# Side-chain replacements in a minibinder against a SWIM-type domain protein

This site asks a binder to satisfy several kinds of chemistry at once. The target, a SWIM-type domain-containing protein from Pentapetalae, presents a helix that mixes leucines with glutamates, a proline-rich stretch bearing tyrosines, and loops with exposed backbone and acidic side chains. A binder has to cover the nonpolar parts without leaving the polar groups between them short of partners.

Everything said here about binding comes from computed structures and outcomes, with nothing measured.

Target sequence: MEPAHPSTSAAPPAPPPPPPADYTQYPPEPLTERVLRALEHRLRLLHRSNNDFFILGATGNVYTVTLSAAPSCTCPDRTTPCKHILFVYIRILSISLDDPCLWRRNLHPCQLTRLLSAPVSADAVAGVAIRQRFQEMYLHRAATNPDGKRPPVVAEEGSNCPVCLEEMGRGDRKLVACATCKNPIHEDCFMAWKRSSRRRSTCCVICRARWRDRAEQEKYINLSAYVSEDENDQQGEDYCGVNLIN

Starting minibinder, 70 residues: GVMDGMSRREKRELQALARRELKLYYRILKILNRIIAEYEGDPANRRSVEKYRRQKAIFEYRVAFTSSLL

A model of the two together, with the target as the first chain:
């Protein structure tokens, strides 16, 4: 038998102290969702060079956030500010969650100056081992691609195209490669095979995975192989914040 | 209060929005608590921890207000 009277003796909880007098209520929807993603994902700062922040993304790709009057990021998300820019604001530069810059596309000069002079927080910096791996891959990429262009797809000597059965290692025909299995194929053979397909999306001739161009996927430095090292390094790590950020 | 003069439909819509907002607020509070707990003993992060504590108080206030709509 349910009681005839609900209890009325509980006082409502005391509210927390009021927000600062200049505080707005909260960011608009969908920016609140992006703030959440920026905080929930395991994003880490790898390195800062002047206005450029190199961010380890959740998939292991490295994205570059550039702070300017119009902040930008190399990630594929066209929404601005993206979660990587928000991560830099909130976790690295310790900007308040109620700061207006979180939902603006452009920064006034005084906002930009404030952001660039803010001290870098130590709480979201990647571990020493993965920062070292980033530097090694970054320098190697700069040494092998000084123009920043993607390296061409090459095939091992004696390898044959799975469509035309002709050798690919001569260098006389353009190659593409699957991002999944890494196997090369003649570009024109792939295009012919793609045209004959009835499927809405193209699969790799060899591994049958959904086709992703290896060169486009390798657009970013990717550190996913080293992510477990970063998790191990977080315990007892000693970093002064000086080695890679300056 | 705040809902005086609202239709049943308007109250249901406001309360649905309030429930969505509360889910976001609790997620943000969980993250803020993790950051505060992880770093509060480290003097290098003292200013950042104080900032996250102020942010936590703001979202605790938002939870209290938004919960009152249900």
């Amino acid at each position: 038998m349910e009681p005839a009277h609900p209890s009325t003796s509980a006082a409502p909880p005391a509210p927390p102290p009021p927000p600062p007098a200049d505080y707005t209520q909260y960011p608009p929807e969908p920016l609140t969702e992006r703030v959440l993603r920026a905080l929930e994902h395991r994003l880490r700062l790898l390195h800062r060079s002047n206005n450029d922040f190199f961010i380890l993304g959740a998939t292991g790709n490295v994205y570059t956030v550039t702070l300017s009057a119009a902040p930008s990021c190399t990630c594929p998300d066209r929404t601005t500010p993206c979660k990587h820019i928000l991560f830099v604001y909130i976790r690295i530069l310790s900007i308040s969650l109620d700061d207006p810059c979180l939902w603006r596309r452009n920064l006034h000069p005084c906002q930009l100056t404030r952001l660039l002079s803010a001290p870098v927080s130590a709480d979201a910096v990647a571990g020493v081992a993965i920062r070292q791996r980033f530097q090694e891959m970054y320098l190697h990429r700069a040494a092998t691609n000084p123009d920043g262009k993607r390296p061409p797809v090459v095939a091992e000597e004696g390898s044959n195209c799975p469509v035309c059965l002709e050798e690919m290692g001569r260098g006389d025909r353009k190659l593409v490669a699957c991002a999944t299995c890494k196997n090369p194929i003649h570009e024109d053979c792939f295009m012919a095979w793609k045209r004959s397909s009835r499927r809405r999306s193209t699969c790799c001739v060899i591994c049958r995975a959904r086709w992703r161009d290896r060169a486009e996927q390798e657009k970013y430095i990717n550190l996913s192989a080293y992510v477990s090292e970063d998790e191990n390094d977080q315990q007892g790590e000693d970093y002064c914040g000086v080695n890679l950020i300056n | 209060g705040v809902m005086d003069g609202m239709s049943r439909r308007e109250k249901r819509e406001l309360q649905a929005l309030a429930r969505r907002e509360l889910k976001l607020y609790y997620r943000i509070l969980k993250i803020l608590n993790r950051i505060i707990a992880e770093y509060e003993g480290d003097p290098a992060n003292r200013r950042s921890v104080e900032k996250y504590r102020r942010q936590k108080a703001i979202f605790e206030y938002r939870v209290a207000f938004t919960s009152s709509l249900l």

The binder meets the target with two helices. Each variant is compared with the parent sequence, meaning the best design up to that point.

## Q55Y and T66W

The pair Q55Y and T66W, on the binder's second helix, underperforms in silico. In the parent, Gln55 lies against the target's Ser96 and Leu97, hydrogen bonding to the serine and to the leucine backbone, while Thr66 has no consistent partner. The variant cannot be placed reliably, and neither replacement can be blamed alone.

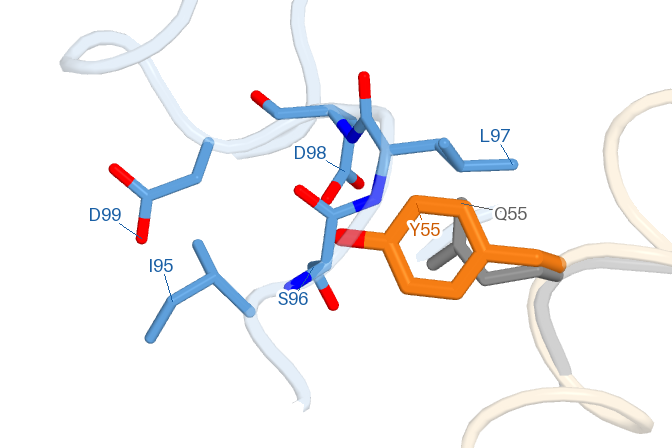
Q55Y laid onto the parent's pose near target Ile95, Ser96 and Leu97, with the old side chain gray, the new one orange and the target's residues blue. The close-ups each come from a single predicted structure, whose polar contacts are dashed; the discussion ignores those that don't recur across predictions.

## L24K

The calculation disfavors L24K, on the first helix. The binder's Leu24 only grazes the target's Glu29, Thr32, Glu33 and Leu36. Lysine might seem suited to those glutamates, but the variant has no dependable pose, so a nonpolar side chain may fit better here.

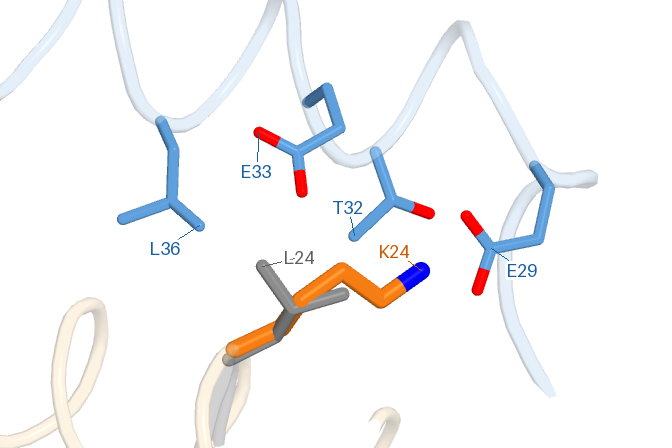
L24K overlaid on the parent's pose beside target Glu29, Thr32, Glu33 and Leu36.

## R27N and I58Y

Combining R27N with I58Y is disfavored by the calculation. The binder's Arg27 rests on target Leu36 and forms a salt bridge with Glu40, while its Ile58 sits against target Pro20 and Tyr23. Asparagine lacks arginine's reach and charge, a plausible cost, but the variant's placement is uncertain and the bulkier tyrosine could also matter.

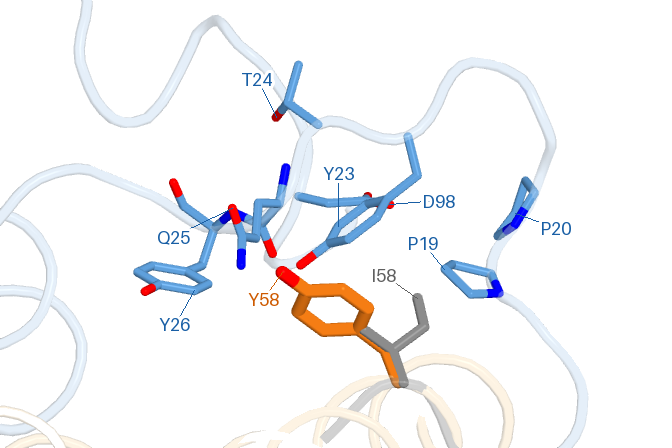
I58Y superposed on the parent's pose near target Pro19, Pro20, Tyr23 and Tyr26.

## Y61H and R62K

With Y61H and R62K, the design underperforms its parent in silico. The binder's Tyr61 brushes target Pro16, Pro17 and Pro19, and its Arg62 lies against target Tyr23 and Tyr26. Lysine keeps the charge but loses the flat guanidinium group that suits aromatic rings. That may contribute, although no reliable complex emerges and the replacements are not separated.

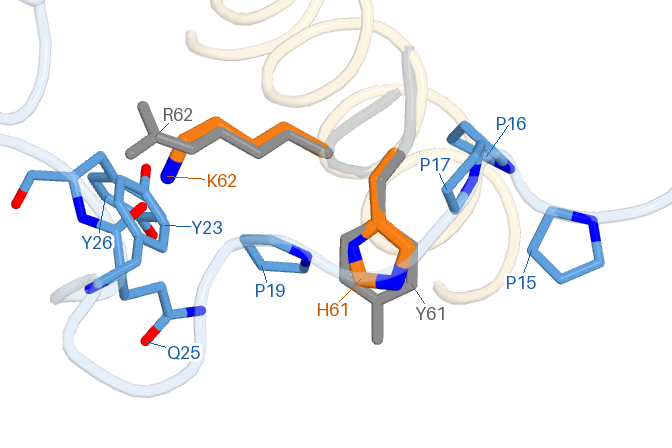
Y61H and R62K laid onto the parent's pose near target Pro16, Pro17, Pro19, Tyr23 and Tyr26.

## L32K

L32K is disfavored by the calculation. Leu32, on the binder's first helix, makes a hydrophobic contact with target Leu97, whereas the lysine variant finds no settled position. A charge is probably costly beside this nonpolar patch.

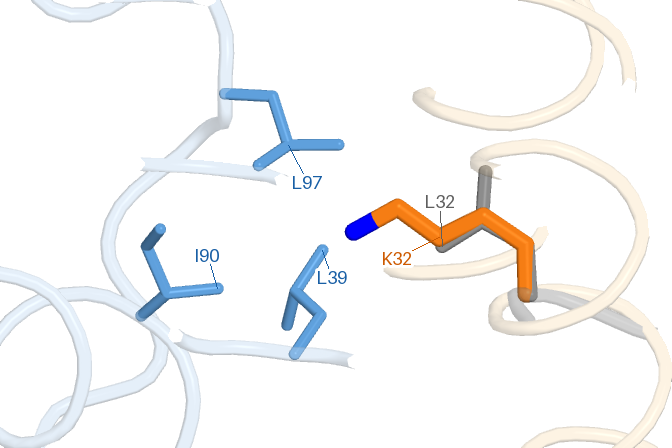
L32K overlaid on the parent's pose with target Leu39, Ile90 and Leu97.

## L24H and I35E

Together, L24H and I35E underperform in silico. Both original side chains make only glancing contacts, Leu24 with the target helix around Thr32 and Ile35 with target Arg91. The variant has no trustworthy pose to interpret, though the result fits a preference for nonpolar residues along this part of the first helix.

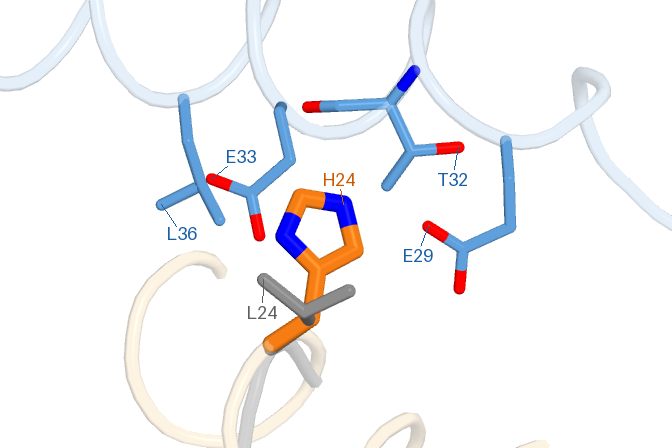
L24H superposed on the parent's pose beside target Glu29, Thr32, Glu33 and Leu36.

## R62L

The calculation strongly disfavors R62L, and the starting design remains the parent sequence. Without the arginine that lies against target Tyr23 and Tyr26, the binder cannot be placed with confidence. Hydrophobic bulk alone seems insufficient here, perhaps because the rings prefer a long side chain with a planar, charged tip.

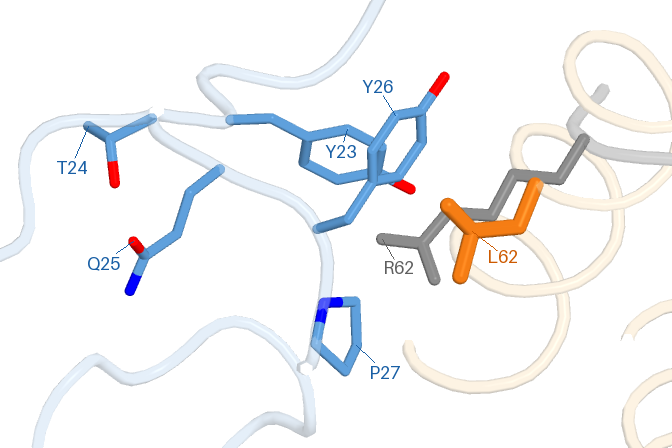
R62L with target Tyr23, Tyr26 and Pro27.

## S48I and Q55Y

The variant carrying S48I and Q55Y outperforms the parent in silico by a wide margin and becomes the new parent sequence. On the second helix, Ser48 only skims target Ser121 and Ser94, whereas Ile48 rests against target Asp123. Tyr55 gives up glutamine's hydrogen bonds, but lays its ring on target Ile90 and Leu97 and hydrogen bonds to the backbone of Ile95. Tyrosine suits such a spot, where nonpolar side chains adjoin free backbone groups.

The whole binder also shifts. Its Glu21 and Tyr25 reach target Thr32, and its Tyr39 trades a hydrogen bond to the backbone of target Asp123 for one to the side chain. Binder Leu32 leaves target Leu97, and binder Ile58 leaves target Tyr23. Neither replacement earns sole credit, and since Q55Y is disfavored when paired with T66W in the starting design, context appears to matter.

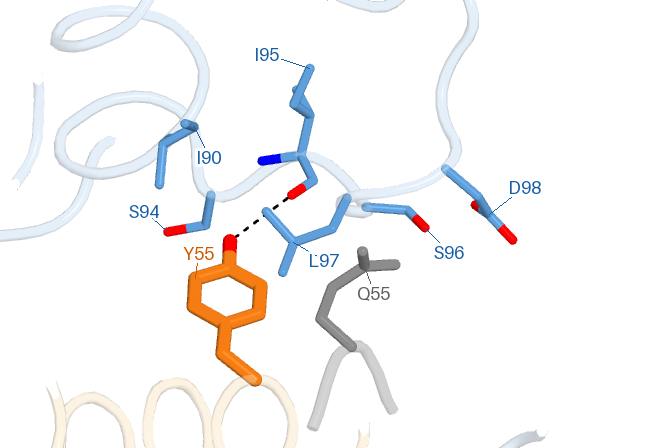
Q55Y among target Ile90, Ile95, Ser96 and Leu97.

## R20H and I48K

R20H with I48K is strongly disfavored by the calculation. His20 still touches target Glu29, but a hydrogen bond takes the place of arginine's salt bridge. Lys48 lies against target Asp123, as isoleucine does, without forming an ion pair.

The pose shifts, and the binder's Lys51 loses its salt bridge to Asp123, its Tyr52 stops packing there, and its Tyr39 loses a hydrogen bond to the backbone of target Ala124. Loosening this network may explain much of the drop, whichever replacement causes it.

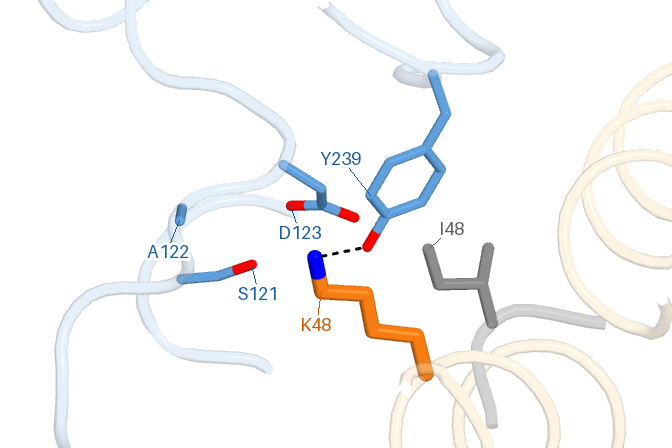
I48K beside target Ser121, Ala122 and Asp123.

## Y52E

Y52E underperforms severely in silico. The binder's Tyr52 hydrogen bonds to both Arg91 and Asp123 of the target and leans on the aspartate. The glutamate variant has no reliable pose, plausibly because it removes that bridge and brings a negative charge near Asp123.

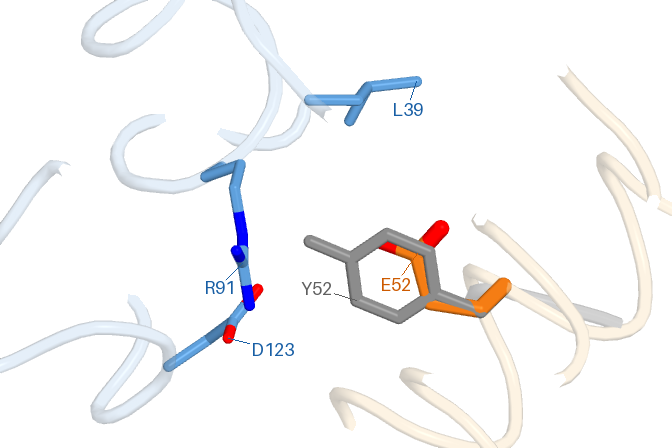
Y52E laid onto the parent's pose with target Leu39, Arg91 and Asp123.

## Y52H

The calculation also strongly disfavors Y52H, again without a convincing complex. Histidine is aromatic, usually neutral and able to hydrogen bond, so charge repulsion cannot account for both results at this position. More likely, spanning target Arg91 and Asp123 takes the length of tyrosine and its terminal hydroxyl.

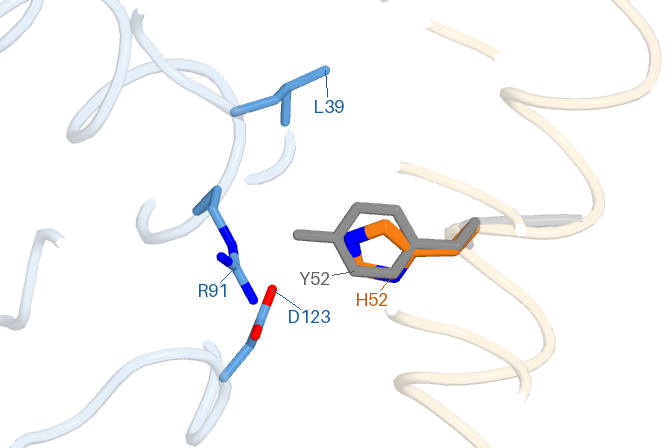
Y52H overlaid on the parent's pose with target Leu39, Arg91 and Asp123.

## E21L and R47P

E21L with R47P is favored by the calculation, and both are carried forward. On the first helix, Glu21's hydrogen bond to target Thr32 gives way to Leu21 packing against target Tyr23 and Glu29. Removing an acid from beside Glu29 may also help. Binder position 47 has no persistent target contact as arginine or proline, so the contacts do not reveal its share.

Elsewhere, binder Arg62 gains a hydrogen bond to the backbone of target Leu97, and binder Phe65 meets target Tyr26.

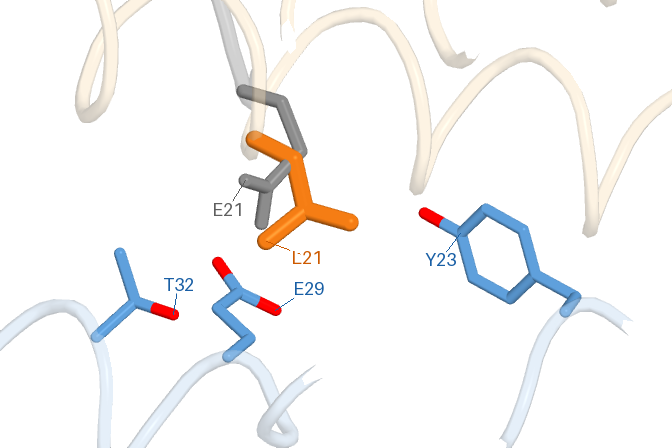
E21L near target Tyr23, Glu29 and Thr32.

## I35G and L69H

In silico, I35G with L69H underperforms the parent. Gly35 loses isoleucine's light touch on target Arg91, and His69 loses leucine's packing against target Tyr23. A new salt bridge from binder Arg62 to target Asp98 apparently does not compensate. Glycine may also destabilize the first helix.

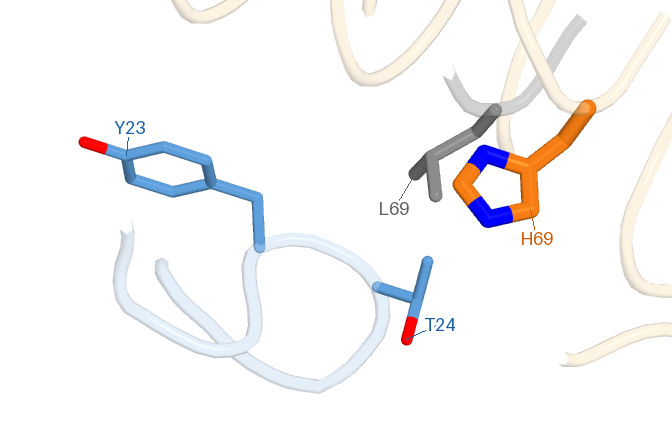
L69H beside target Tyr23 and Thr24.

## T66W

On its own, T66W outperforms the parent in silico and is retained. Thr66 scarcely reaches target Tyr23, whereas the broad indole of Trp66 lies against both Tyr23 and Tyr26. Binder Arg62 gains a salt bridge to target Asp98, while binder Lys51 loses a hydrogen bond to the backbone of target Ile90.

The added aromatic packing is the likely benefit. Since Tyr55 and Trp66 together are disfavored in the starting background, that benefit may depend on the intervening replacements and the shifted pose.

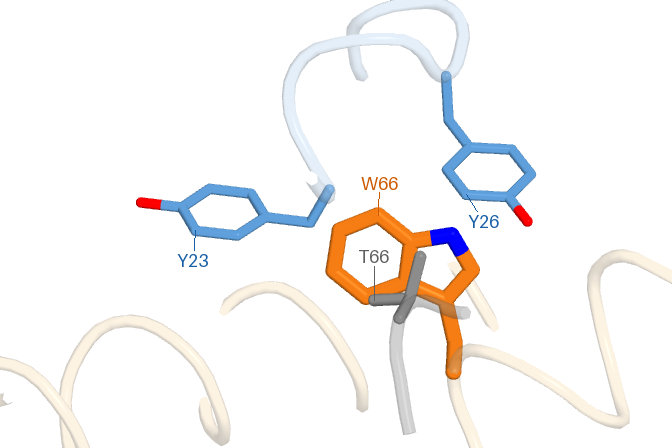
T66W with target Tyr23 and Tyr26.

## L14F and Y55M

The calculation disfavors L14F with Y55M. Although larger, Phe14 makes less contact with target Tyr23 than leucine does. Met55 still covers target Ile90 and Leu97, but loses tyrosine's packing on Ile95 and Ser96 and its hydrogen bonds to the Ile90 and Ile95 backbone.

Binder Ile58 also parts from target Asp98, and binder Arg62 from target Tyr26 and Pro27. The missing phenol is a reasonable suspect, though its effect is not isolated.

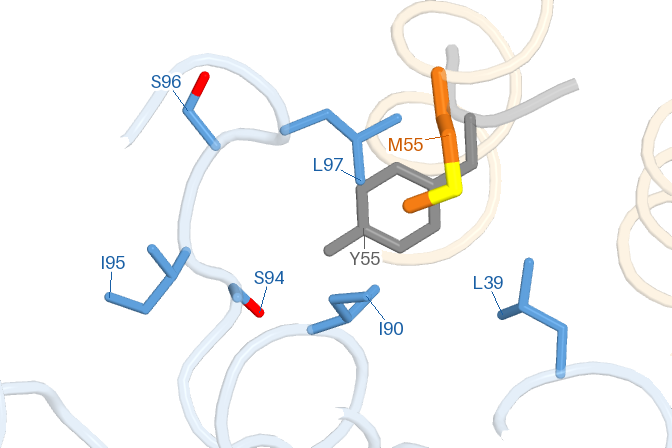
Y55M among target Ile90, Ile95, Ser96 and Leu97.

## K51L and F65I

K51L with F65I underperforms in silico, so neither is kept. The binder's Lys51 hydrogen bonds to target Ser94 and the Arg91 backbone, and forms a salt bridge with Asp123. Leucine retains only the packing on Ser94. Ile65 keeps phenylalanine's contact with target Tyr26 but loses Tyr23.

Binder Tyr39 also loses its bond to the target's Ala124 backbone, and binder Ile48 leaves target Ala122. Both the polar and the aromatic losses could contribute.

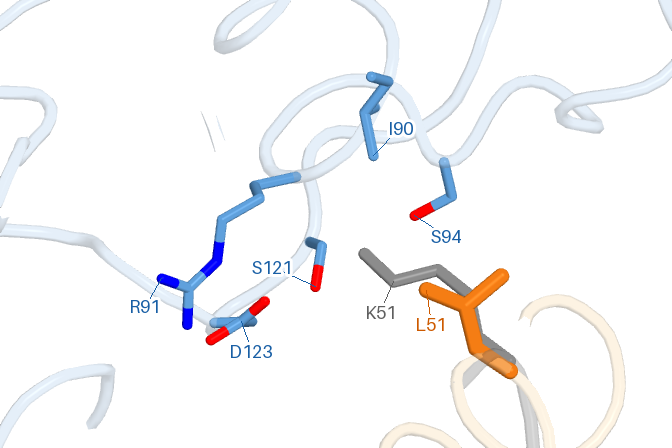
K51L near target Arg91, Ser94 and Asp123.

## The design with E21L, R47P, S48I, Q55Y and T66W

The best design in the series carries these five replacements. It far outperforms the starting sequence in silico, and its interface is predicted with confidence.

Final sequence: GVMDGMSRREKRELQALARRLLKLYYRILKILNRIIAEYEGDPANRPIVEKYRRYKAIFEYRVAFWSSLL

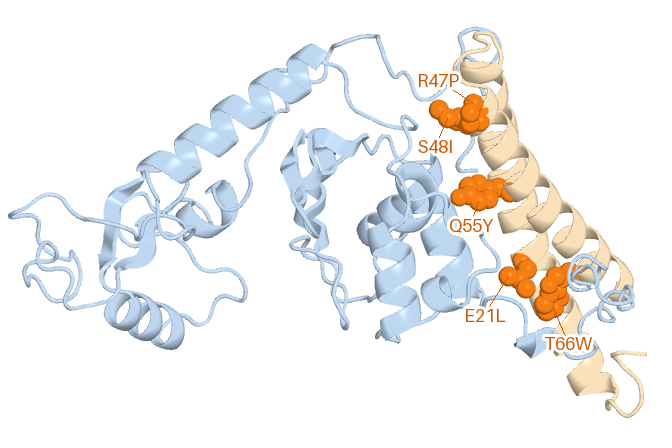
The whole final complex, with the target pale blue, the binder pale orange and the side chains that differ from the start as orange spheres.

## What this target wants from a binder

The predictions favor a polar network around target Asp123, supplied by the binder's Tyr39, Lys51 and Tyr52, with nonpolar Ile48 alongside. Tyr52 has the clearest support, since both single replacements there are strongly disfavored. Nearby, the models favor tyrosine at binder position 55, where it covers target Ile90 and Leu97 while hydrogen bonding to the backbone.

Against target Tyr23 and Tyr26, the preferred binder residues are large and flat: Trp66, Phe65 and Arg62, which also pairs with target Asp98. Along the target helix, the favored design uses Leu21, Leu24, Ile28 and Ile31 for packing, while its Arg20 and Arg27 form salt bridges with target Glu29 and Glu40. Several of these preferences rest only on paired replacements or modelled contacts.

The calculations argue against lysine at binder positions 24 and 32, leucine at 62, and glutamate or histidine at 52. More tentatively, they discourage removing the hydrogen-bonding groups at 51 and 55. A nearby target acid is not reason enough to add a positive charge, as the variants with lysine at 24 and 48 are both predicted to bind less well.